How does a small protein get a grip on a surface made of a bare strand edge and greasy side chains? The site on the sporulation protein YqfC, from an unclassified Desulfotomaculum, offers backbone groups that need hydrogen-bond partners, flanked by nonpolar residues on strands and helices. A binder has to satisfy the first while fitting the second.

The target sequence: MVRAVDFQKKLKQQISDLLDLPGDVMMDLPRIIMLGSAQMVIENHRGITKYNSEEISISISGGEIVIKGSDLKLRNVLPEEIYVEGGIKSLAFEK

The starting design, a 65-residue minibinder: SDPFRVLTIFIDMEKKKAVIIPAGPEAGPAVLYLLEREIKDGETVTIEELREISREFVEKLKKQQ

The binder's first strand pairs with the target backbone from Pro30 to Gly36. A later stretch of the binder bonds to target Lys89, Leu91 and Phe93, while its second strand covers target Leu11, Ile15 and Leu19. All structures and binding outcomes here are computed; none has been measured. Each step changes the best binder so far, the working design, and is compared with it.

## Step 1: position 45

Val45, in a binder loop, makes a backbone hydrogen bond with target Leu91. Changing Val45 to Ile is predicted to stabilize the complex, and the change is kept. The bond survives, and the side chain now reaches target Phe93. The extra carbon probably buries more nonpolar surface.

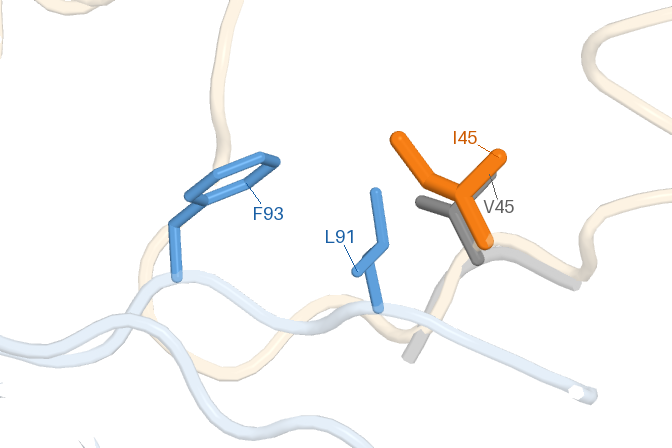
Val45 to Ile beside target Leu91 and Phe93, with the old side chain gray, the new one orange and target residues blue. Each close-up shows one of several predicted models, with close polar atoms joined by dashes; only those that persist from model to model count as bonds in the text.

## Step 2: positions 15, 21, 45 and 47

The changes are Lys15 to Tyr, Ile21 to Leu, Ile45 to Val and Ile47 to Ala. Lys15 lies against target Leu19 and Leu21, and Ile21 against target Leu11 and Ile15. Ile45 meets target Leu91 and Phe93, and Ile47 meets target Ile88 and Lys89.

Predicted binding is far weaker, and the set is dropped. The binder cannot be placed reliably, so the new contacts are unknown. Trimming two isoleucines may contribute.

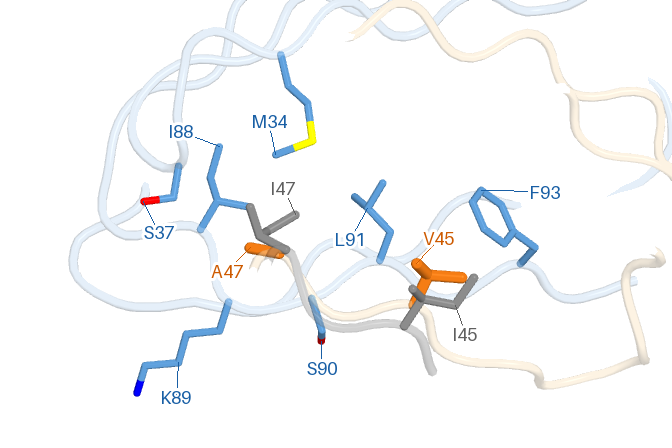
Ile47 to Ala and Ile45 to Val near target Ile88, Lys89, Leu91 and Phe93.

## Step 3: positions 5, 10 and 41

Next come Arg5 to Asp, Phe10 to Tyr and Asp41 to Pro. Phe10, on the first strand, touches target Ile15, Met26, Leu29 and Arg31. The two loop residues hydrogen-bond to the backbone of target Gly36 and Lys95, respectively.

The result is a predicted gain, and all three carry forward. Tyr10 retains its neighbours except Leu29, and both loop bonds disappear. Binder Ile45 and Ile47 now lean on target Leu91, which may compensate, but no single change can take the credit.

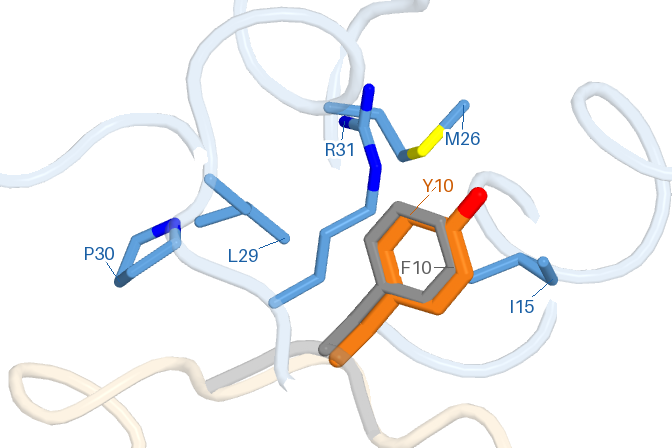
Phe10 to Tyr among target Ile15, Met26, Leu29 and Arg31.

## Step 4: positions 13, 19, 39 and 42

This step combines Met13 to Ser, Val19 to Leu, Ile39 to Leu and Gly42 to Ile. Met13 and Ile39 both touch target Phe93, whose backbone bonds to Gly42. Val19 sits against target Ile15, Leu18 and Leu19.

The modelled interaction gets much weaker, so none is kept. Ser13 bonds to the backbone of target Ser61 but leaves Phe93, Ile42 loses the backbone bond, and binder Leu19 reaches only target Ile15. Leu39 holds its contact. Loosening the grip around Phe93 is a plausible cause.

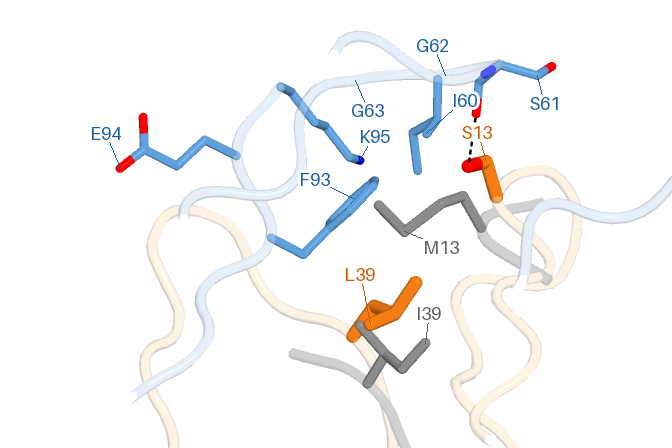
Met13 to Ser and Ile39 to Leu near target Ser61, Gly62 and Phe93.

## Step 5: position 7

Leu7, on the first strand, pairs its backbone with target Met34. On its own, Leu7 to Tyr is predicted to be very harmful, and leucine stays. The bond persists, but binder Lys15 and Lys17 lose their contacts with target Leu19. The bulkier ring may shift how the binder sits, though the local contacts do not explain the loss.

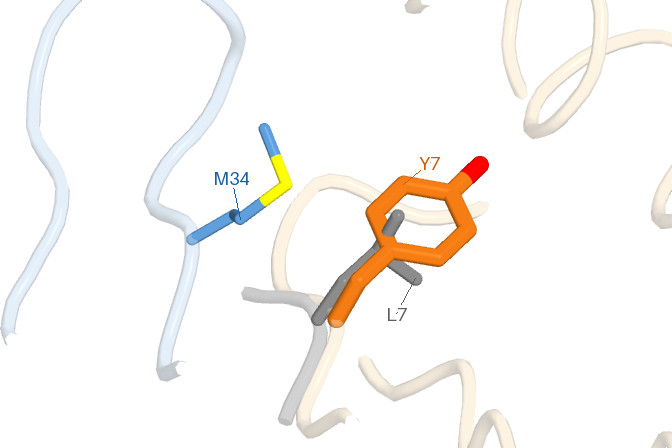
Leu7 to Tyr next to target Met34.

## Step 6: positions 12, 15 and 34

Here the changes are Asp12 to Glu, Lys15 to Ala and Leu34 to Ile. Asp12 touches target Leu29, Lys15 covers target Leu19 and Leu21, and Leu34, on the third strand, meets target Gln14, Ile15 and Leu18.

A predicted loss follows, and the working design stands. Glu12 extends to the leucines that Ala15 no longer reaches, while Ile34 trades target Ile15 for Leu11. A carboxylate may cover those leucines less well than lysine's long hydrocarbon stem.

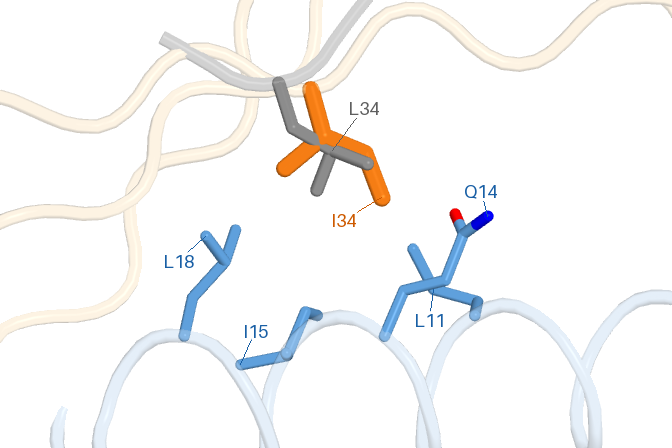
Leu34 to Ile facing target Leu11, Gln14, Ile15 and Leu18.

## Step 7: positions 10, 32 and 51

Tyr10 to Gln comes with Leu32 to Lys and Arg51 to Val. Tyr10 rests on target Ile15, Met26 and Arg31, Leu32 contacts target Phe7 and Leu11, and Arg51, in the helix, grazes target Gly36.

The set is predicted to destabilize the complex greatly and is discarded. Gln10 hydrogen-bonds to target Pro30 and Arg31 but loses Ile15, and neither Lys32 nor Val51 holds a contact. The new polar bonds apparently cannot repay the lost nonpolar packing.

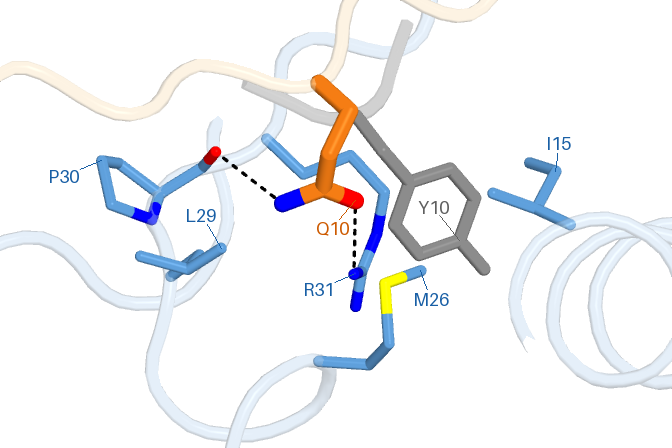
Tyr10 to Gln with target Ile15, Met26, Pro30 and Arg31.

## Step 8: positions 11, 43 and 45

The changes are Ile11 to Leu, Glu43 to Pro and Ile45 to Gln. Ile11 bonds to the backbone of target Pro30 and touches target Ile32, Ile65 and Phe93. Glu43 only skims the target, while Ile45 both bonds to and rests against target Leu91.

Predicted binding is much weaker, and nothing carries forward. Leu11 keeps the old contacts and Pro43 remains peripheral, but Gln45 lets go of Leu91 entirely. That polar replacement is the likeliest culprit, although proline could also distort the loop.

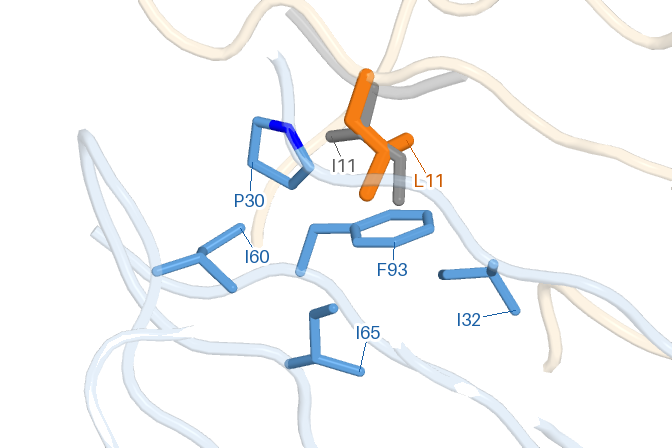
Ile11 to Leu among target Pro30, Ile32, Ile65 and Phe93.

## Step 9: position 9

Ile9, in the first strand, meets target Ile32 through both backbone and side chain. Ile9 to Phe is predicted to be harmful and is not kept. The ring adds a contact with target Met34, but binder Ile47 loses Met34 and Ile45 loses target Leu91. Phenylalanine seems to crowd out its neighbours.

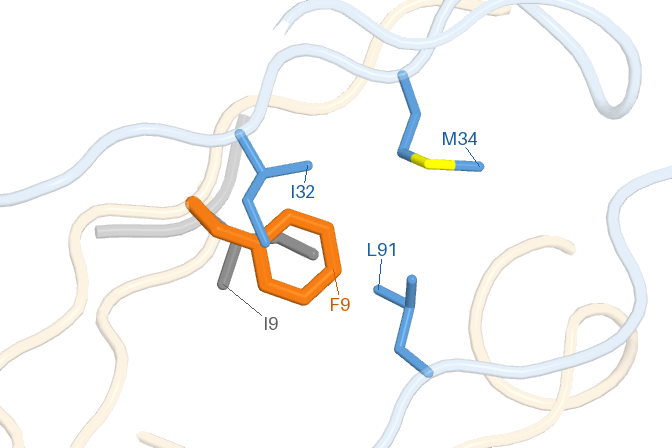
Ile9 to Phe near target Ile32, Met34 and Leu91.

## Step 10: positions 11, 22, 44 and 57

This step tries Ile11 to Val, Pro22 to Thr, Thr44 to Glu and Phe57 to His. Ile11 touches target Ile32, Ile65 and Phe93, and Thr44 brushes target Ser90 to Ala92. The other two have no lasting target contact.

Predicted binding is about the same, so the working design stays. Val11 keeps Phe93 and its backbone bond but loses both isoleucines, while Glu44 hydrogen-bonds to target Ser90. These effects may cancel, or each may be small.

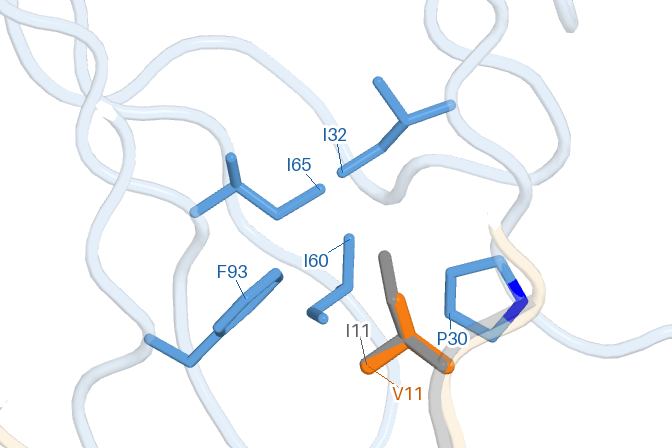
Ile11 to Val beside target Pro30, Ile32, Ile65 and Phe93.

## Step 11: positions 10, 15 and 43

Tyr10 to Leu is joined by Lys15 to Phe and Glu43 to Asp. Tyr10 spans target Ile15, Met26 and Arg31, Lys15 covers target Leu19 and Leu21, and Glu43 lies at the fringe.

The outcome is a large predicted loss, and the set is dropped. Asp43 gains a backbone bond with target Phe93, but Leu10 retains only Arg31 and Phe15 finds no stable partner. Being nonpolar is probably not enough without the right shape and reach.

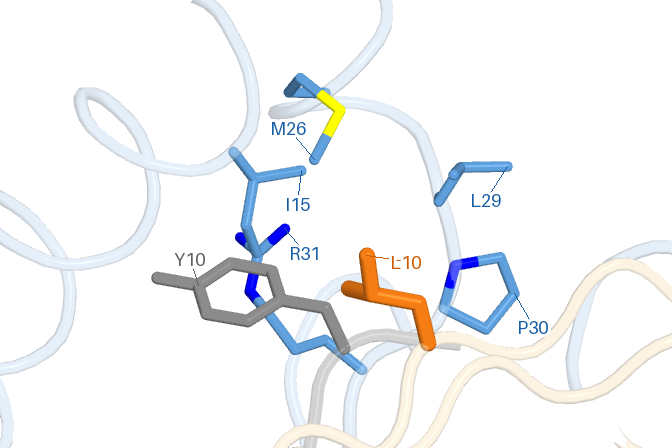
Tyr10 to Leu near target Ile15, Met26 and Arg31.

## Step 12: positions 11, 23, 30 and 44

Ile11 to Val and Thr44 to Glu return, now with Ala23 to Ile and Ala30 to Pro. Ile11 and Thr44 sit as in step 10. Ala23 holds no target contact, and Ala30 grazes target Phe7.

The modelled interaction gets stronger, and all four are kept. Val11 and Glu44 behave as before, while binder Ile23 and Pro30 make no consistent contact. The contacts therefore leave the gain unexplained. Isoleucine may favor the strand and proline stiffen the loop, or the other changes in step 10 may have masked a benefit.

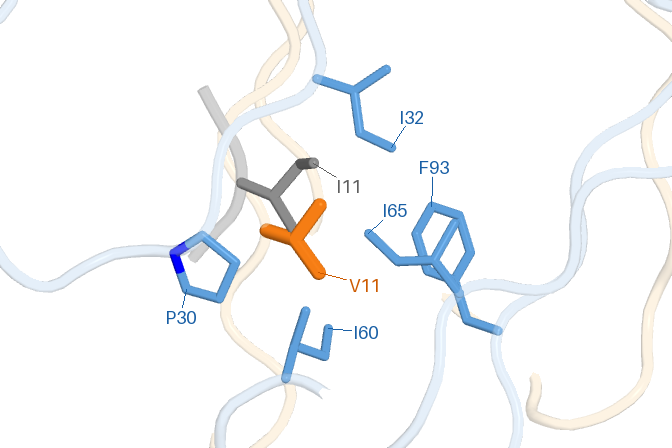
Ile11 to Val with target Pro30, Ile32, Ile65 and Phe93 around it.

## Step 13: position 42

Gly42 makes a backbone hydrogen bond from its loop to target Phe93. Gly42 to Arg is predicted to destabilize the complex, so glycine remains. The bond vanishes, just as it did with isoleucine in step 4. The loop probably needs a backbone shape that glycine adopts most easily.

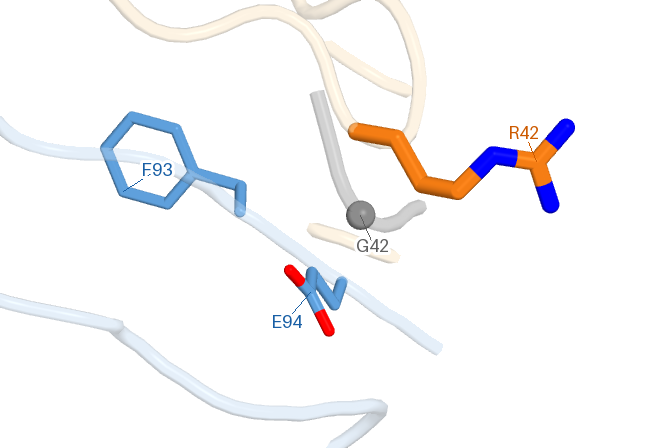
Gly42 to Arg beside target Phe93 and Glu94.

## Step 14: positions 10, 39 and 51

The changes are Tyr10 to Met, Ile39 to Tyr and Arg51 to Gln. Tyr10 contacts target Ile15, Met26 and Arg31, Ile39 touches target Phe93, and Arg51 skims target Gly36.

Predicted binding is far weaker, and the set is rejected. Tyr39 keeps Phe93, Gln51 stays marginal, and binder Glu44 swaps its bond to target Ser90 for a salt bridge with target Lys68. Met10 reaches target Leu29 but loses Ile15, as glutamine and leucine did. That suggests a ring matters here, though position 10 never changes alone.

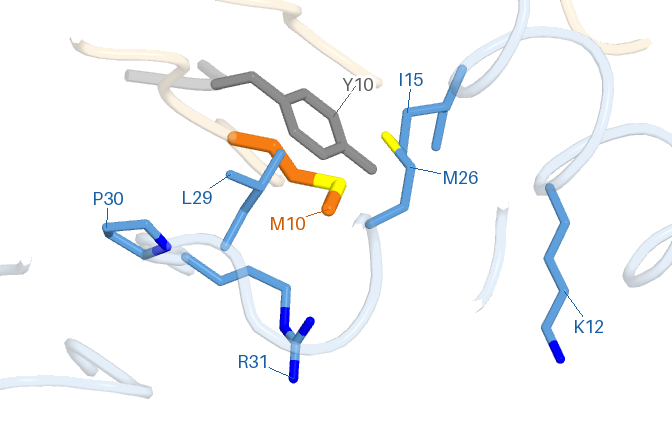
Tyr10 to Met among target Ile15, Met26, Leu29 and Arg31.

## Step 15: positions 22, 32 and 37

This set is Pro22 to Thr, Leu32 to Ala and Arg37 to Tyr. Of these strand residues, only Leu32 holds a target contact, with Gln14.

Together they are predicted to be helpful and join the working design. Ala32 touches target Phe7, while Thr22 and Tyr37 stay off the target. New hydrogen bonds link binder Asp5 and Lys17 to the backbone of target Gly36 and Leu18, respectively. A smaller side chain or a more regular strand may let the binder settle better.

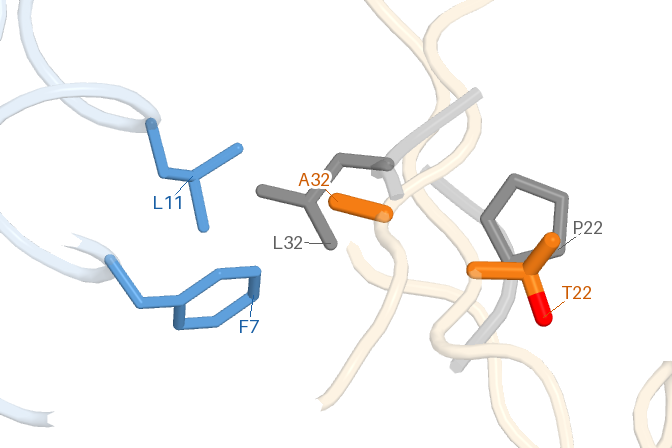
Leu32 to Ala and Pro22 to Thr with target Phe7 and Leu11, the old binder laid onto the new pose.

## Step 16: positions 5, 9, 15 and 19

Asp5 to Thr accompanies Ile9 to Thr, Lys15 to Val and Val19 to Leu. Asp5 bonds to target Gly36, and Ile9 lies against target Ile32. Lys15 covers target Leu19 and Leu21, and Val19 covers target Leu18 and Leu19.

The combination is predicted to be very harmful and is dropped. Thr5 loses its bond, Thr9 keeps only its backbone pairing, Val15 loses contact, and binder Leu19 shifts to target Ile15. Uncovering the target's leucines probably adds to the cost.

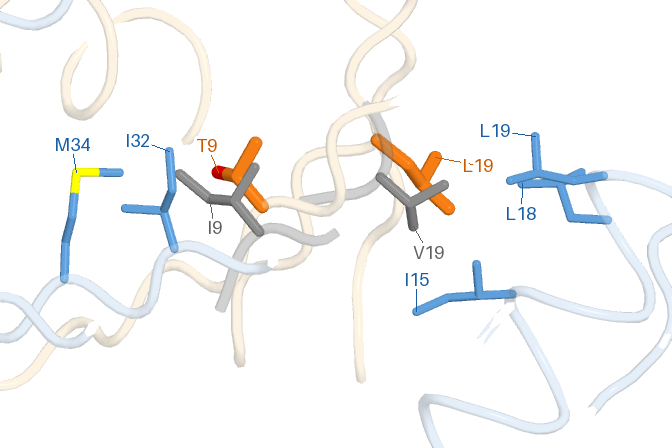
Ile9 to Thr and Val19 to Leu near target Ile15, Leu18, Leu19 and Ile32.

## Step 17: position 34

Leu34 contacts target Leu11, Gln14, Ile15 and Leu18. Leu34 to Ala is predicted to be harmless but brings no gain, so leucine stays. Ala34 retains only Gln14, while binder Ile21 picks up target Leu11, perhaps compensating. A well-connected side chain is not necessarily an essential one.

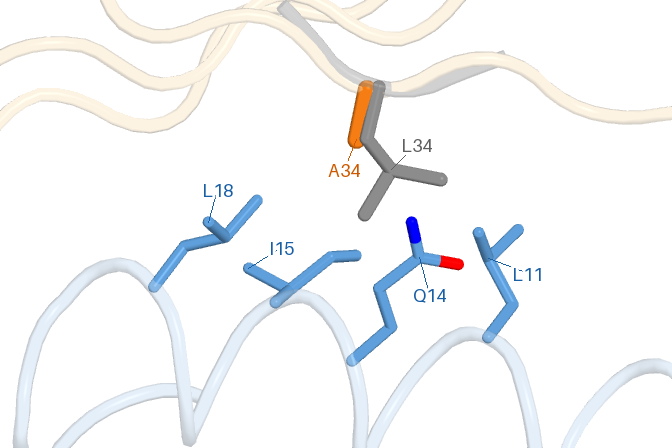
Leu34 to Ala opposite target Leu11, Gln14, Ile15 and Leu18.

## What this target wants

The best design carries the changes from steps 1, 3, 12 and 15. Its predicted binding is far stronger than at the start, and its interface is modelled with confidence.

The final sequence: SDPFDVLTIYVDMEKKKAVIITIGPEAGPPVAYLLEYEIKPGEEITIEELREISREFVEKLKKQQ

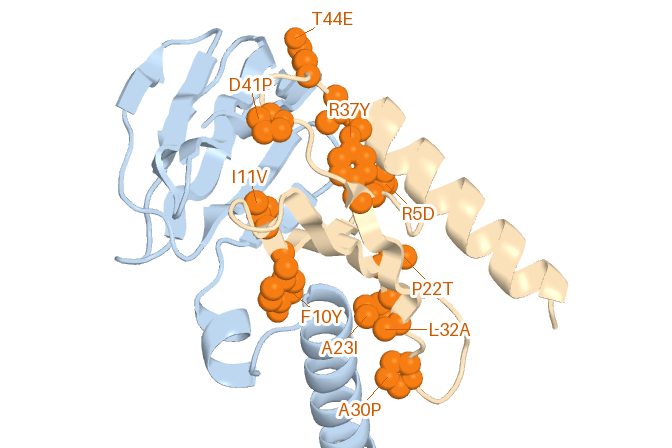
The final complex, with the target pale blue, the binder pale orange and side chains that differ from the start as orange spheres.

The predictions favor keeping both runs of backbone pairing: binder positions 5, 7, 9 and 11 along target Pro30 to Gly36, and positions 42, 45 and 47 along target Lys89 to Phe93. Single changes give the firmest guidance, favoring leucine over tyrosine at 7, isoleucine over phenylalanine at 9, glycine over arginine at 42 and isoleucine over valine at 45.

Grouped changes point less certainly to an aromatic ring at binder position 10, reaching target Ile15, and to Lys15 and Val19 over the target's leucines. They also support nonpolar side chains at binder positions 13, 39 and 47, against target Phe93 and Ile88. Smaller residues are tolerated at 11, 32 and 34. The predictions argue against bulky rings at 7 and 9, a side chain at 42, and giving up fitted nonpolar contacts for new polar ones.